# Side-chain changes at the interface of a nanobody and an mRNA interferase

The starting design is a nanobody (VHH) that lies across strands and loops of a bacterial mRNA interferase, meeting them with all three CDRs and part of its framework. Every structure and effect described here comes from computational prediction, and binding has not been measured. Residues are numbered sequentially along each chain, without an antibody numbering scheme.

Target sequence: MVKKYCPMQGDIVLLDFNPIRGHEQAGYRPGVVISNNVFNEQTGMVMVCPITSNLKVYPTHYILEDTKKVSGSVLCEHIRSIDYEARNLKFVEKLSDNDLLSVIMLLNSCIEE

Starting nanobody: QVQLQESGGGLVQAGGSLRLSCAASGSISSINRLTWYRQAPGKQREWVATMINPDSPYYASSVEGRFTLSRDNAKNTVYLQMNSLKPEDTAVYYCNLDQNDDQYWGQGTQVTVSS

Predicted structure:
């Protein structure tokens, strides 16, 4: 019996963010699960922000501070809704409470008036 | 600028083993991901395994338990040890290095598993 991984808020996961077009466009890359656990389980979907290895300072990017495996910046403005049941997601690590709070606060600043 | 060289492909009987190498030269960032993909004739390229630098390996379900990533830091080389090979593992295997929003590709190495 094989159990499907159900992503939880604050998980860093590895997944394919782009459609594969030719040899140079395929890419599995990390992302942060933003959507809450109830949403994820009930819908079979997750909202994910990709993590770039480029540490260029930008107002809507958050440079991760407390991670053990993935270094980089969370691209908050690139949040995407993804069907994780149809994807080959792999769990990497969980964000610290500090990093998760910071990412959520940055996202909220793009949404709330 | 980065250059990648794959090696270690070849012809092997089902149940056999091969070790692929991806050697990287040039300016290698400490923040990188090295990924093996494969593509069989008439099929889409598929993810095989990713090493998040320095030592965090992840595998596609179809190869987990049979394939193992490792690295030799002194040679800037990542290895893919492929055990219990099956005819469906037949493909051209490509390594990809992702650093600083740049992607670098090798030219590929052919793996053929005969039944």
């Amino acid at each position: 019996m094989v159990k499907k991984y159900c992503p939880m808020q604050g998980d860093i996961v590895l997944l394919d963010f782009n459609p594969i077009r030719g040899h140079e466009q395929a890419g599995y890359r990390p992302g942060v699960v933003i959507s809450n656990n109830v949403f994820n389980e009930q819908t079979g979907m997750v909202m994910v922000c990709p993590i770039t290895s480029n540490l260029k300072v930008y107002p809507t990017h958050y440079i991760l501070e407390d991670t053990k495996k993935v270094s980089g910046s969370v691209l908050c403005e690139h949040i995407r809704s993804i069907d994780y049941e149809a994807r080959n997601l792999k769990f990497v690590e969980k964000l610290s409470d500090n990093d998760l709070l910071s990412v959520i606060m940055l996202l909220n600043s793009c949404i709330e008036e | 600028q980065v250059q990648l060289q794959e090696s270690g492909g070849g012809l092997v009987q089902a149940g056999g083993s091969l070790r692929l190498s991806c050697a990287a030269s040039g300016s290698i960032s400490s923040i990188n991901r090295l990924t093996w993909y494969r593509q069989a004739p008439g099929k889409q390229r598929e993810w095989v395994a990713t090493m998040i630098n320095p030592d965090s390996p992840y595998y596609a379900s179809s190869v987990e338990g049979r394939f193992t990533l490792s690295r030799d830091n002194a040679k800037n080389t990542v290895y893919l040890q492929m055990n219990s090979l099956k005819p469906e593992d037949t493909a051209v295997y490509y390594c990809n290095l992702d650093q600083n929003d740049d992607q670098y590709w090798g030219q590929g190495t052919q793996v053929t598993v005969s039944s």

In CDR1, binder Ile31 rests against target Ser53, Leu55 and Ser71, while binder Arg33 lies by target Pro30 and Arg29. CDR2 covers target Leu14 and Val92. Binder Asp98, in CDR3, forms a salt bridge with target Arg29, as framework Glu64 does with target Lys90. Each design is made from the best one so far, its parent, and compared with it.

## CDR2 and the neighbouring loops

Once p.Thr50Trp + p.Asn100Phe is made, the binder is predicted to grip the target far more loosely than the parent does. In the parent, binder Thr50 touches target Leu14, and the backbone of binder Asn100 hydrogen-bonds to target Ser53. The design has no reliable pose. Either large ring might crowd the interface, but their effects cannot be separated.

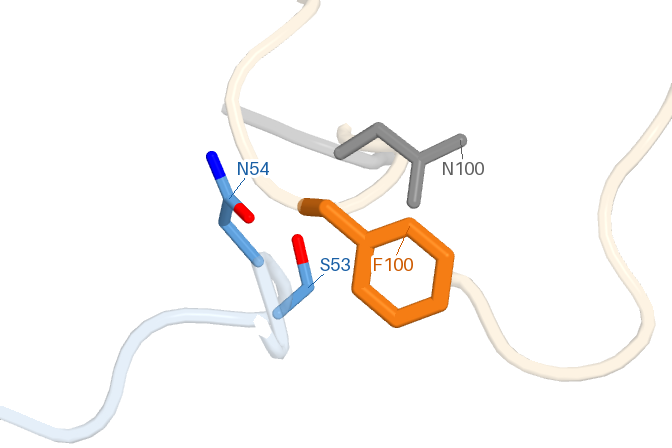
p.Asn100Phe laid onto the parent's pose near target Ser53 and Asn54, with the old side chain gray, the new one orange and target residues blue. These views use one predicted model apiece and draw its polar contacts as dashes; the discussion ignores those that don't recur across predictions.

After p.Ile52Trp, the binder is computed to bind much more loosely. Binder Ile52 lies against target Val92, whereas the tryptophan design cannot be placed with confidence. An indole is probably too bulky for this space.

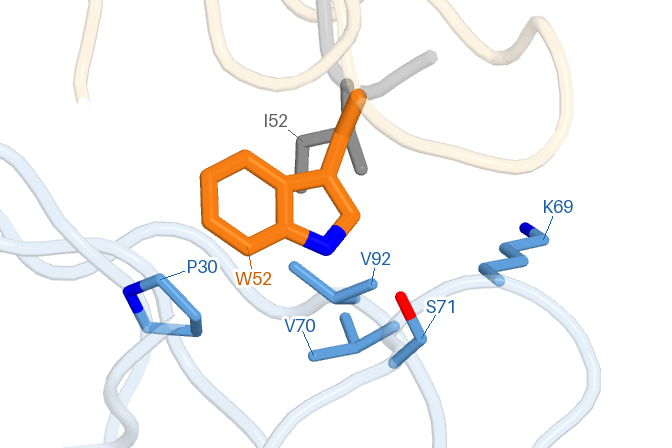
p.Ile52Trp with target Pro30, Val70 and Val92.

With p.Ile31Thr + p.Tyr58Arg, the complex is expected to form less readily. The changes shorten the CDR1 side chain beside target Leu55 and replace the ring covering target Leu14 and Val92 with a charge. Either could cost nonpolar contact, though the pose is too uncertain to tell.

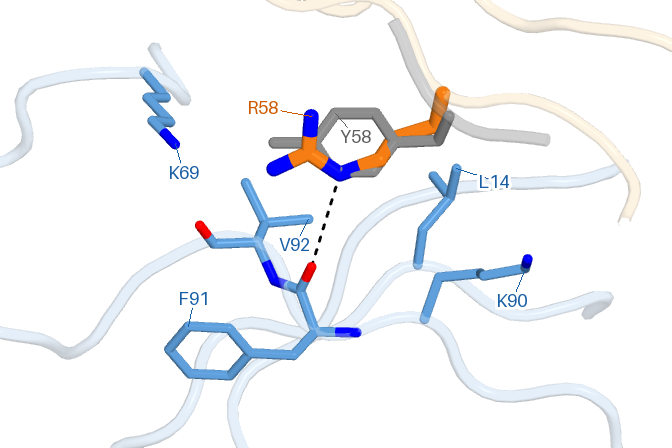
p.Tyr58Arg with target Leu14, Lys69, Lys90 and Val92.

Against the parent, p.Asn53Ser is predicted to be equivalent. Both side chains only graze target Lys69, so little seems at stake, although binder Ile52 gains contact with target Val70. The change is not kept.

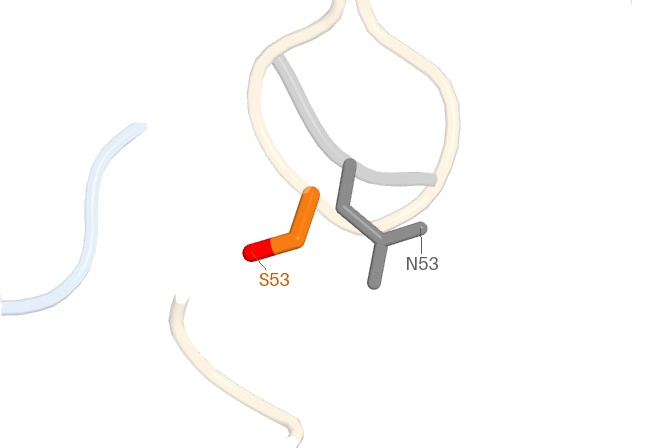
p.Asn53Ser, with no target residue near enough to be drawn.

Once p.Thr50Arg + p.Asp98Asn + p.Asn100His is made, the modelled grip is far looser. No dependable pose emerges. Removing the charge that pairs with target Arg29 and putting a cation beside target Leu14 are both plausible causes, and the histidine may also contribute.

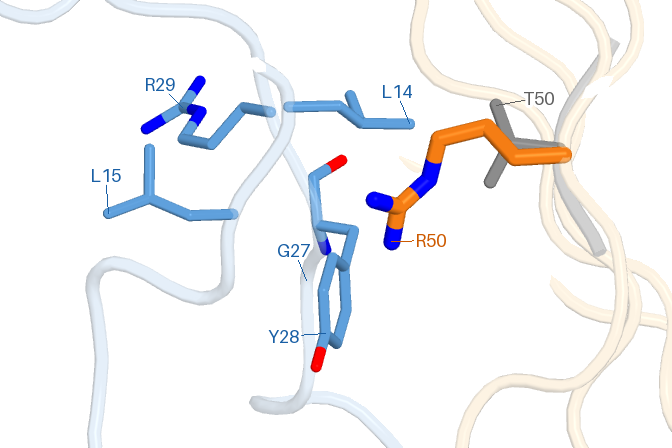
p.Thr50Arg laid onto the parent's pose near target Leu14, Tyr28 and Arg29.

After p.Tyr58Asp, the binder is expected to bind much more loosely, and its placement is again uncertain. A short carboxylate is presumably a poor cover for target Leu14 and Val92, despite the lysines nearby. The starting design remains the parent.

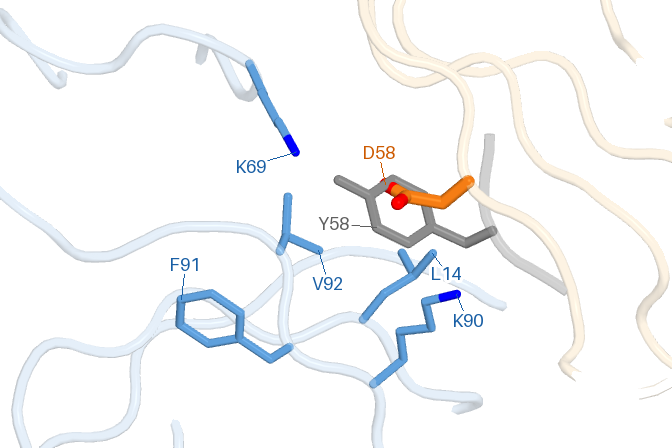
p.Tyr58Asp with target Leu14, Lys69, Lys90 and Val92.

## CDR1 and the surface around target Arg29

With p.Arg33Tyr + p.Tyr59Ser, the complex is predicted to form more readily. Binder Arg33 holds a positive charge close to target Arg29. Tyrosine removes that charge, keeps the contact with target Pro30, reaches target Thr52 and Ser53, and hydrogen-bonds to the backbone of target Ser71. Binder position 59 keeps its backbone bond to target Lys90, and binder Ser56 gains a bond to the backbone of target Lys69. Relief of repulsion is a reasonable explanation, although neither change is tested alone. This design becomes the parent.

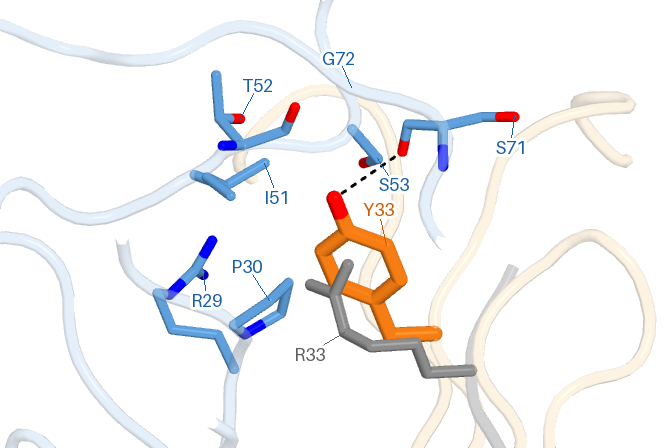
p.Arg33Tyr with target Arg29, Pro30, Thr52, Ser53 and Ser71.

Beside this parent, p.Ile31Asn + p.Tyr58Trp is computed to be equivalent. Binder Asn31 hydrogen-bonds to target Ser53 and Ser71 but gives up target Leu55, while binder Trp58 covers target Leu14 and Val92 as tyrosine does. Binder Thr50 and Asn100 lose their contacts, so gains and losses may cancel. The pair is not retained here.

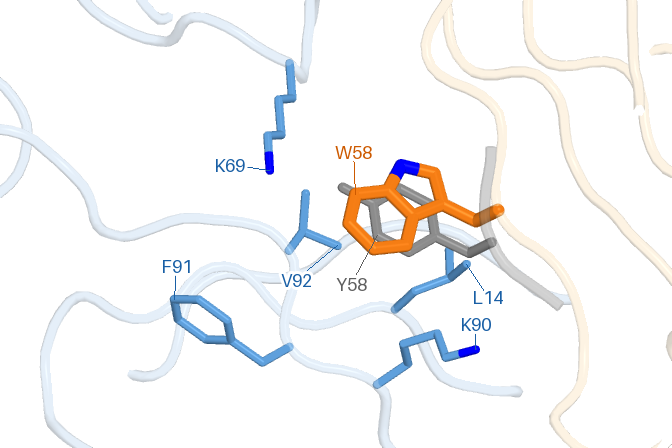
p.Tyr58Trp with target Leu14, Phe91 and Val92.

## CDR3 and the adjoining CDR contacts

Once p.Pro54His + p.Gln99Thr is made, the binder is predicted to hold the target more loosely. Neither position has more than a glancing contact before or after. However, binder Ile31 loses target Ser53 and Leu55, and binder Tyr33 loses target Thr52. Other contacts appear, so the cost may come from a shift in how the loops sit.

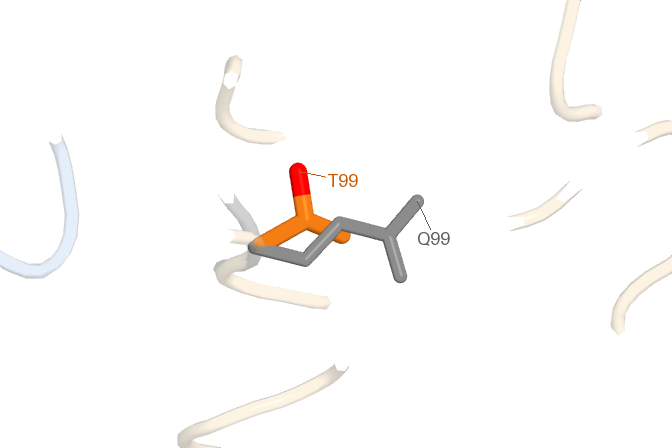
p.Gln99Thr with the parent laid onto the new pose and no target residue close enough to draw.

After p.Asn100Val, the binder is predicted to bind more loosely. The backbone bond from binder position 100 to target Ser53 disappears, and valine finds no lasting contact. That bond is also lost without penalty in p.Ile31Asn + p.Tyr58Trp, so it is an incomplete explanation. The branched side chain may suit the loop's shape poorly.

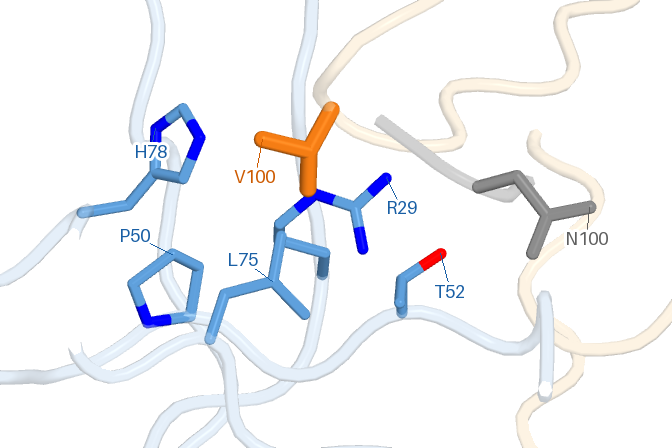
p.Asn100Val with the parent laid onto the new pose, near target Arg29, Pro50, Thr52 and Leu75.

With p.Ser59Ala, the complex is expected to form as readily as before. Binder position 59 bonds to target Lys90 through its backbone, which alanine supplies equally well. Serine stays.

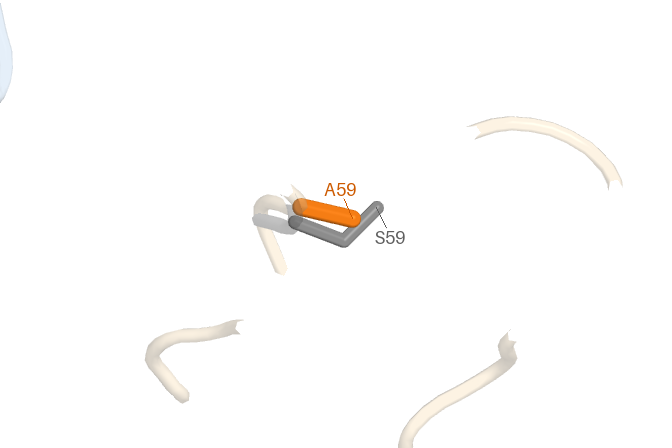
p.Ser59Ala, with no target residue within drawing distance.

Relative to the parent, p.Tyr33Met is predicted to be equivalent. Methionine lies against target Arg29 and Pro30, giving up the tyrosine's contacts with target Thr52, Ser53 and Ser71. This suggests that a sizeable uncharged side chain suffices, with or without a ring. Tyrosine is kept.

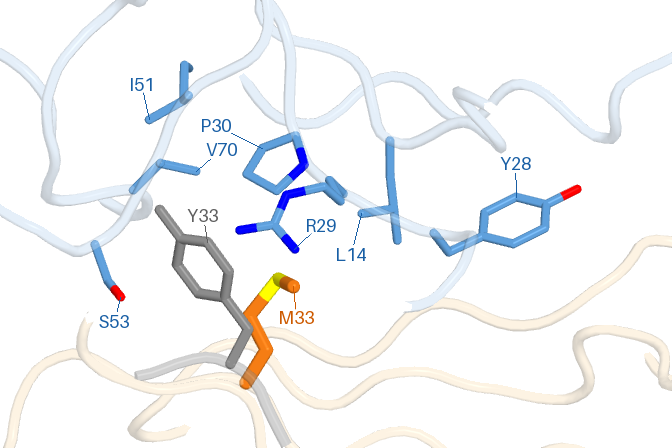
p.Tyr33Met with target Arg29, Pro30 and Ser53.

Once p.Pro54Asp + p.Gln99Thr + p.Asn100Leu is made, the predicted grip is far looser. Binder Asp54 meets target Lys69, Thr99 stays marginal, and Leu100 nestles against target Arg29, Pro50, Thr52 and Leu75. The hydrogen bonds from binder positions 100 and 56 are lost. The added packing evidently brings no net benefit, but the loss cannot be assigned to one change.

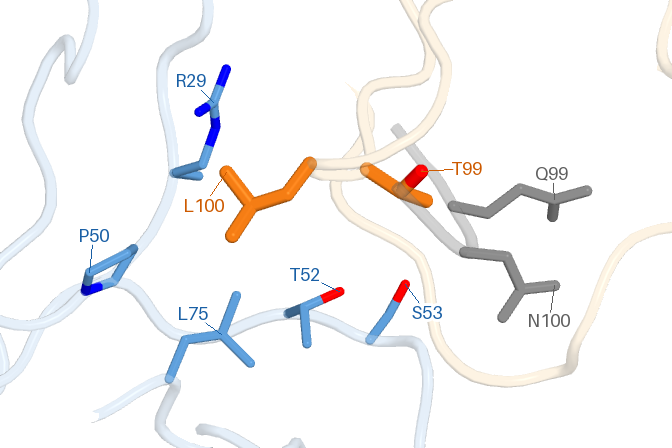
p.Asn100Leu and p.Gln99Thr with the parent laid onto the new pose, near target Arg29, Pro50, Thr52, Ser53 and Leu75.

After p.Tyr33Phe, the binder is expected to bind as before. The ring still meets target Pro30, Thr52 and Ser53, and now target Arg29. The bond to target Ser71 goes, as does that from binder Ser56 to target Lys69, so both appear dispensable here. The parent is unchanged.

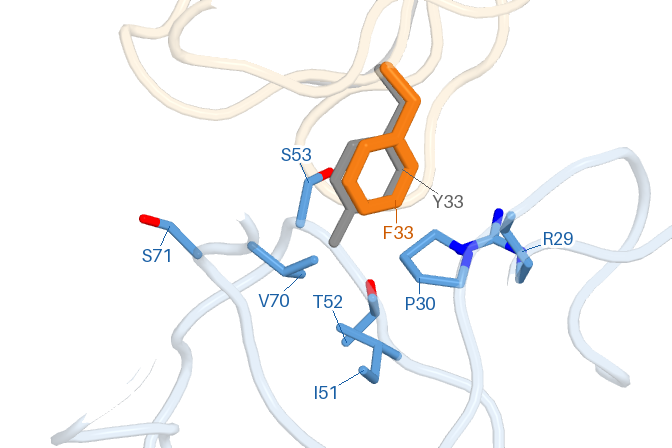
p.Tyr33Phe with target Arg29, Pro30, Thr52, Ser53 and Ser71.

## CDR2 and the nonpolar patch

With p.Ile52Leu, the complex is predicted to form more readily. In the parent, isoleucine touches only target Val70, whereas leucine spans target Pro30, Val70 and Val92. Binder Tyr33 also reaches target Val70, and binder Asp98 gains a hydrogen bond to target Ser53. Because the two side chains are isomers, the gain probably reflects shape, with leucine branching farther from the backbone. The change is carried forward.

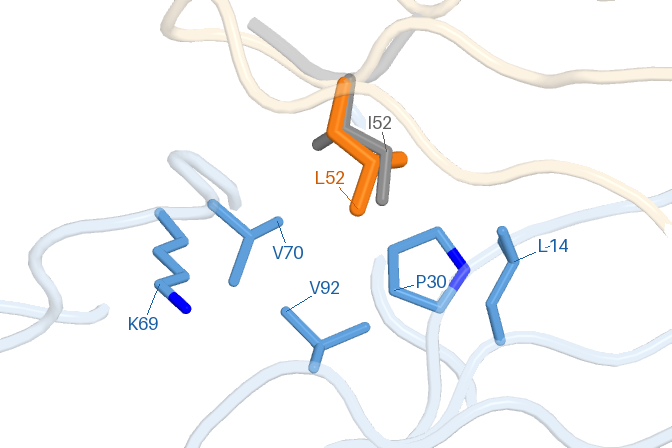
p.Ile52Leu with target Pro30, Val70 and Val92.

Compared with that parent, p.Ile31Asn + p.Asn53Ser + p.Tyr58Trp is computed to be stronger. Binder Asn31 adds hydrogen bonds to target Ser53 and Ser71 while staying against target Leu55. Binder Ser53 preserves a backbone-to-backbone bond with target Ser71, and binder Trp58 extends the cover of target Leu14 and Val92 to target Lys69 and Phe91. These changes make little difference in earlier designs, so their value may depend on each other or on binder Leu52. All three pass into the new parent.

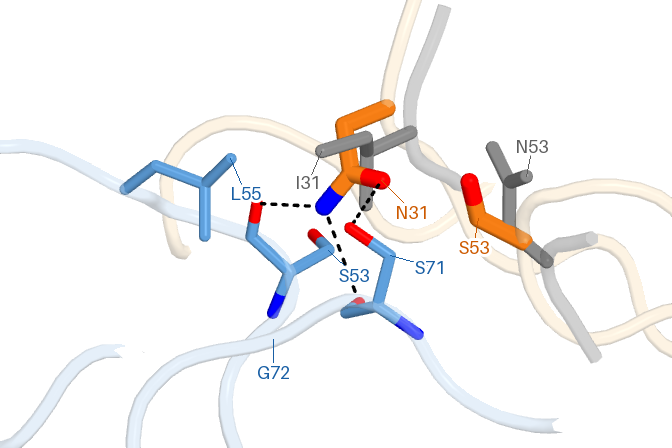
p.Ile31Asn and p.Asn53Ser with target Ser53, Leu55 and Ser71.

Once p.Leu52Thr is made, the binder is expected to grip more loosely. Leucine, which in this parent rests on target Pro30, gives way to a threonine that touches target Leu14 and hydrogen-bonds to the backbone of target Lys69. Binder Ser53 trades its bond to target Ser71 for one to target Lys69, and binder Trp58 leaves target Phe91. The new polar contacts apparently do not repay the lost fit.

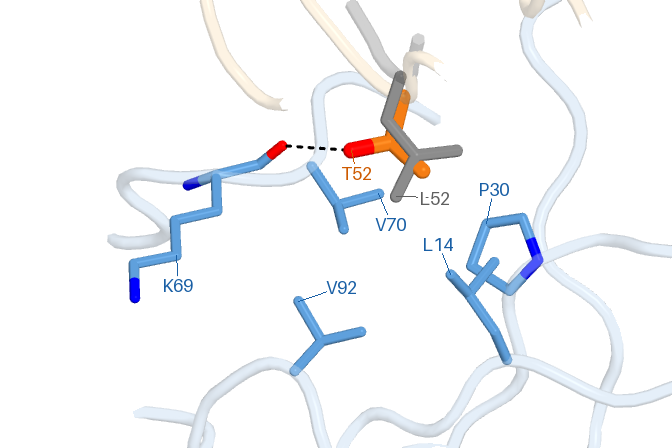
p.Leu52Thr with target Leu14, Pro30 and Lys69.

After p.Trp58Val + p.Ser59Tyr + p.Asp102Asn, the binder is computed to bind about as before. Binder Val58 covers less than tryptophan, touching target Leu14 and Lys90, but binder Thr50 regains target Leu14 and binder Ser61 bonds to target Lys90, perhaps in compensation. Binder Tyr59 keeps the backbone bond, and position 102 stays free of steady contact. The design is not adopted.

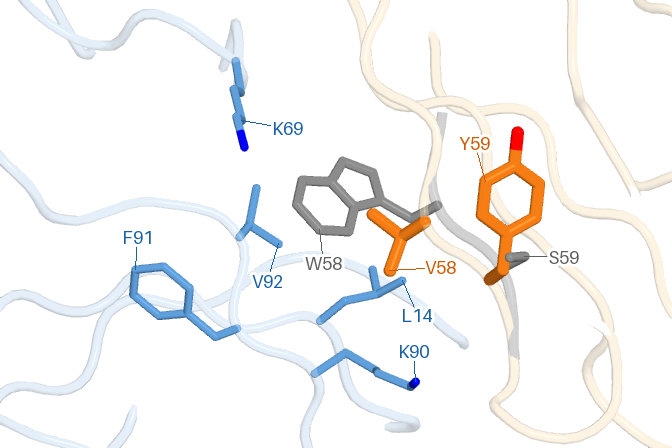
p.Trp58Val and p.Ser59Tyr with target Leu14, Lys90, Phe91 and Val92.

With p.Leu52Ile + p.Ser56Ala, the complex is predicted to form far less readily. Binder Ile52 meets target Val70 instead of Pro30, and binder Ala56 still touches target Lys69 but cannot hydrogen-bond to its backbone. Reversing the earlier gain from leucine probably contributes, while the share due to alanine is unknown. The parent stands.

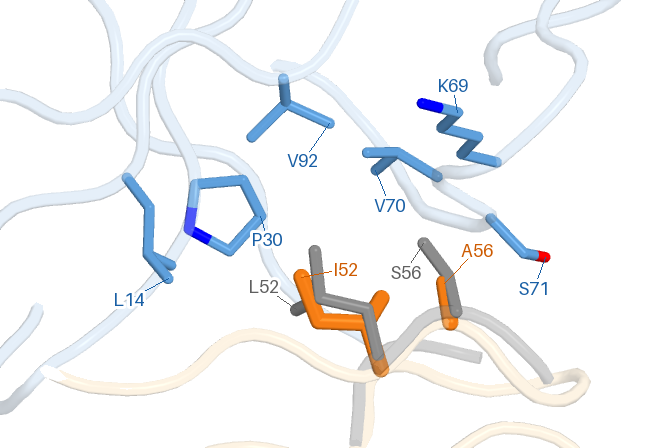
p.Leu52Ile and p.Ser56Ala with target Pro30, Lys69 and Val70.

## The interface as a whole

The best design carries p.Ile31Asn + p.Arg33Tyr + p.Ile52Leu + p.Asn53Ser + p.Tyr58Trp + p.Tyr59Ser. It is predicted to bind far better than the starting design, with a confidently modelled interface.

Final nanobody: QVQLQESGGGLVQAGGSLRLSCAASGSISSNNYLTWYRQAPGKQREWVATMLSPDSPWSASSVEGRFTLSRDNAKNTVYLQMNSLKPEDTAVYYCNLDQNDDQYWGQGTQVTVSS

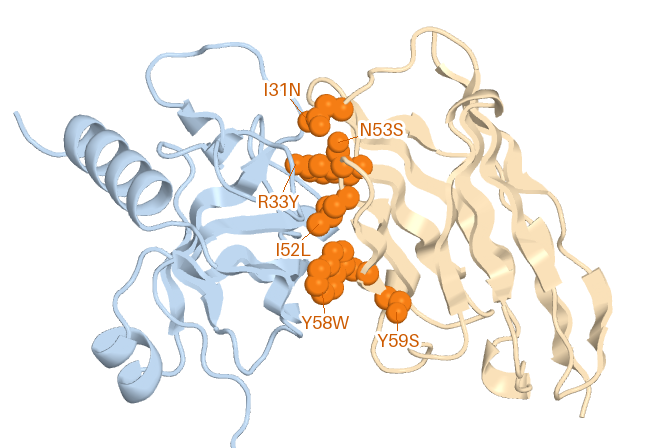
The final complex, with the target pale blue, the binder pale orange and side chains that differ from the start as orange spheres.

The predictions favor nonpolar cover of target Leu14, Pro30 and Val92. At binder position 52 they prefer leucine to isoleucine, threonine or tryptophan. Position 58 takes tyrosine or tryptophan, or valine alongside other changes, but fares poorly in designs that put a charge there. Position 33, beside target Arg29, accepts tyrosine, phenylalanine or methionine and seems better without a positive charge. Position 59 meets the target through its backbone and tolerates varied side chains.

Around this patch, the favored design has polar partners: binder Asn31 for target Ser53 and Ser71, binder Ser56 for target Lys69, and binder Asp101 for target Gln25, Thr52 and Asn54. It keeps the salt bridges from binder Asp98 and Glu64, and the framework rings Tyr37 and Trp47 against target Tyr28, though none of these is tested alone. The predictions disfavor nonpolar replacement of binder Asn100 and, less certainly because other changes are involved, enlarging Thr50 or replacing Pro54.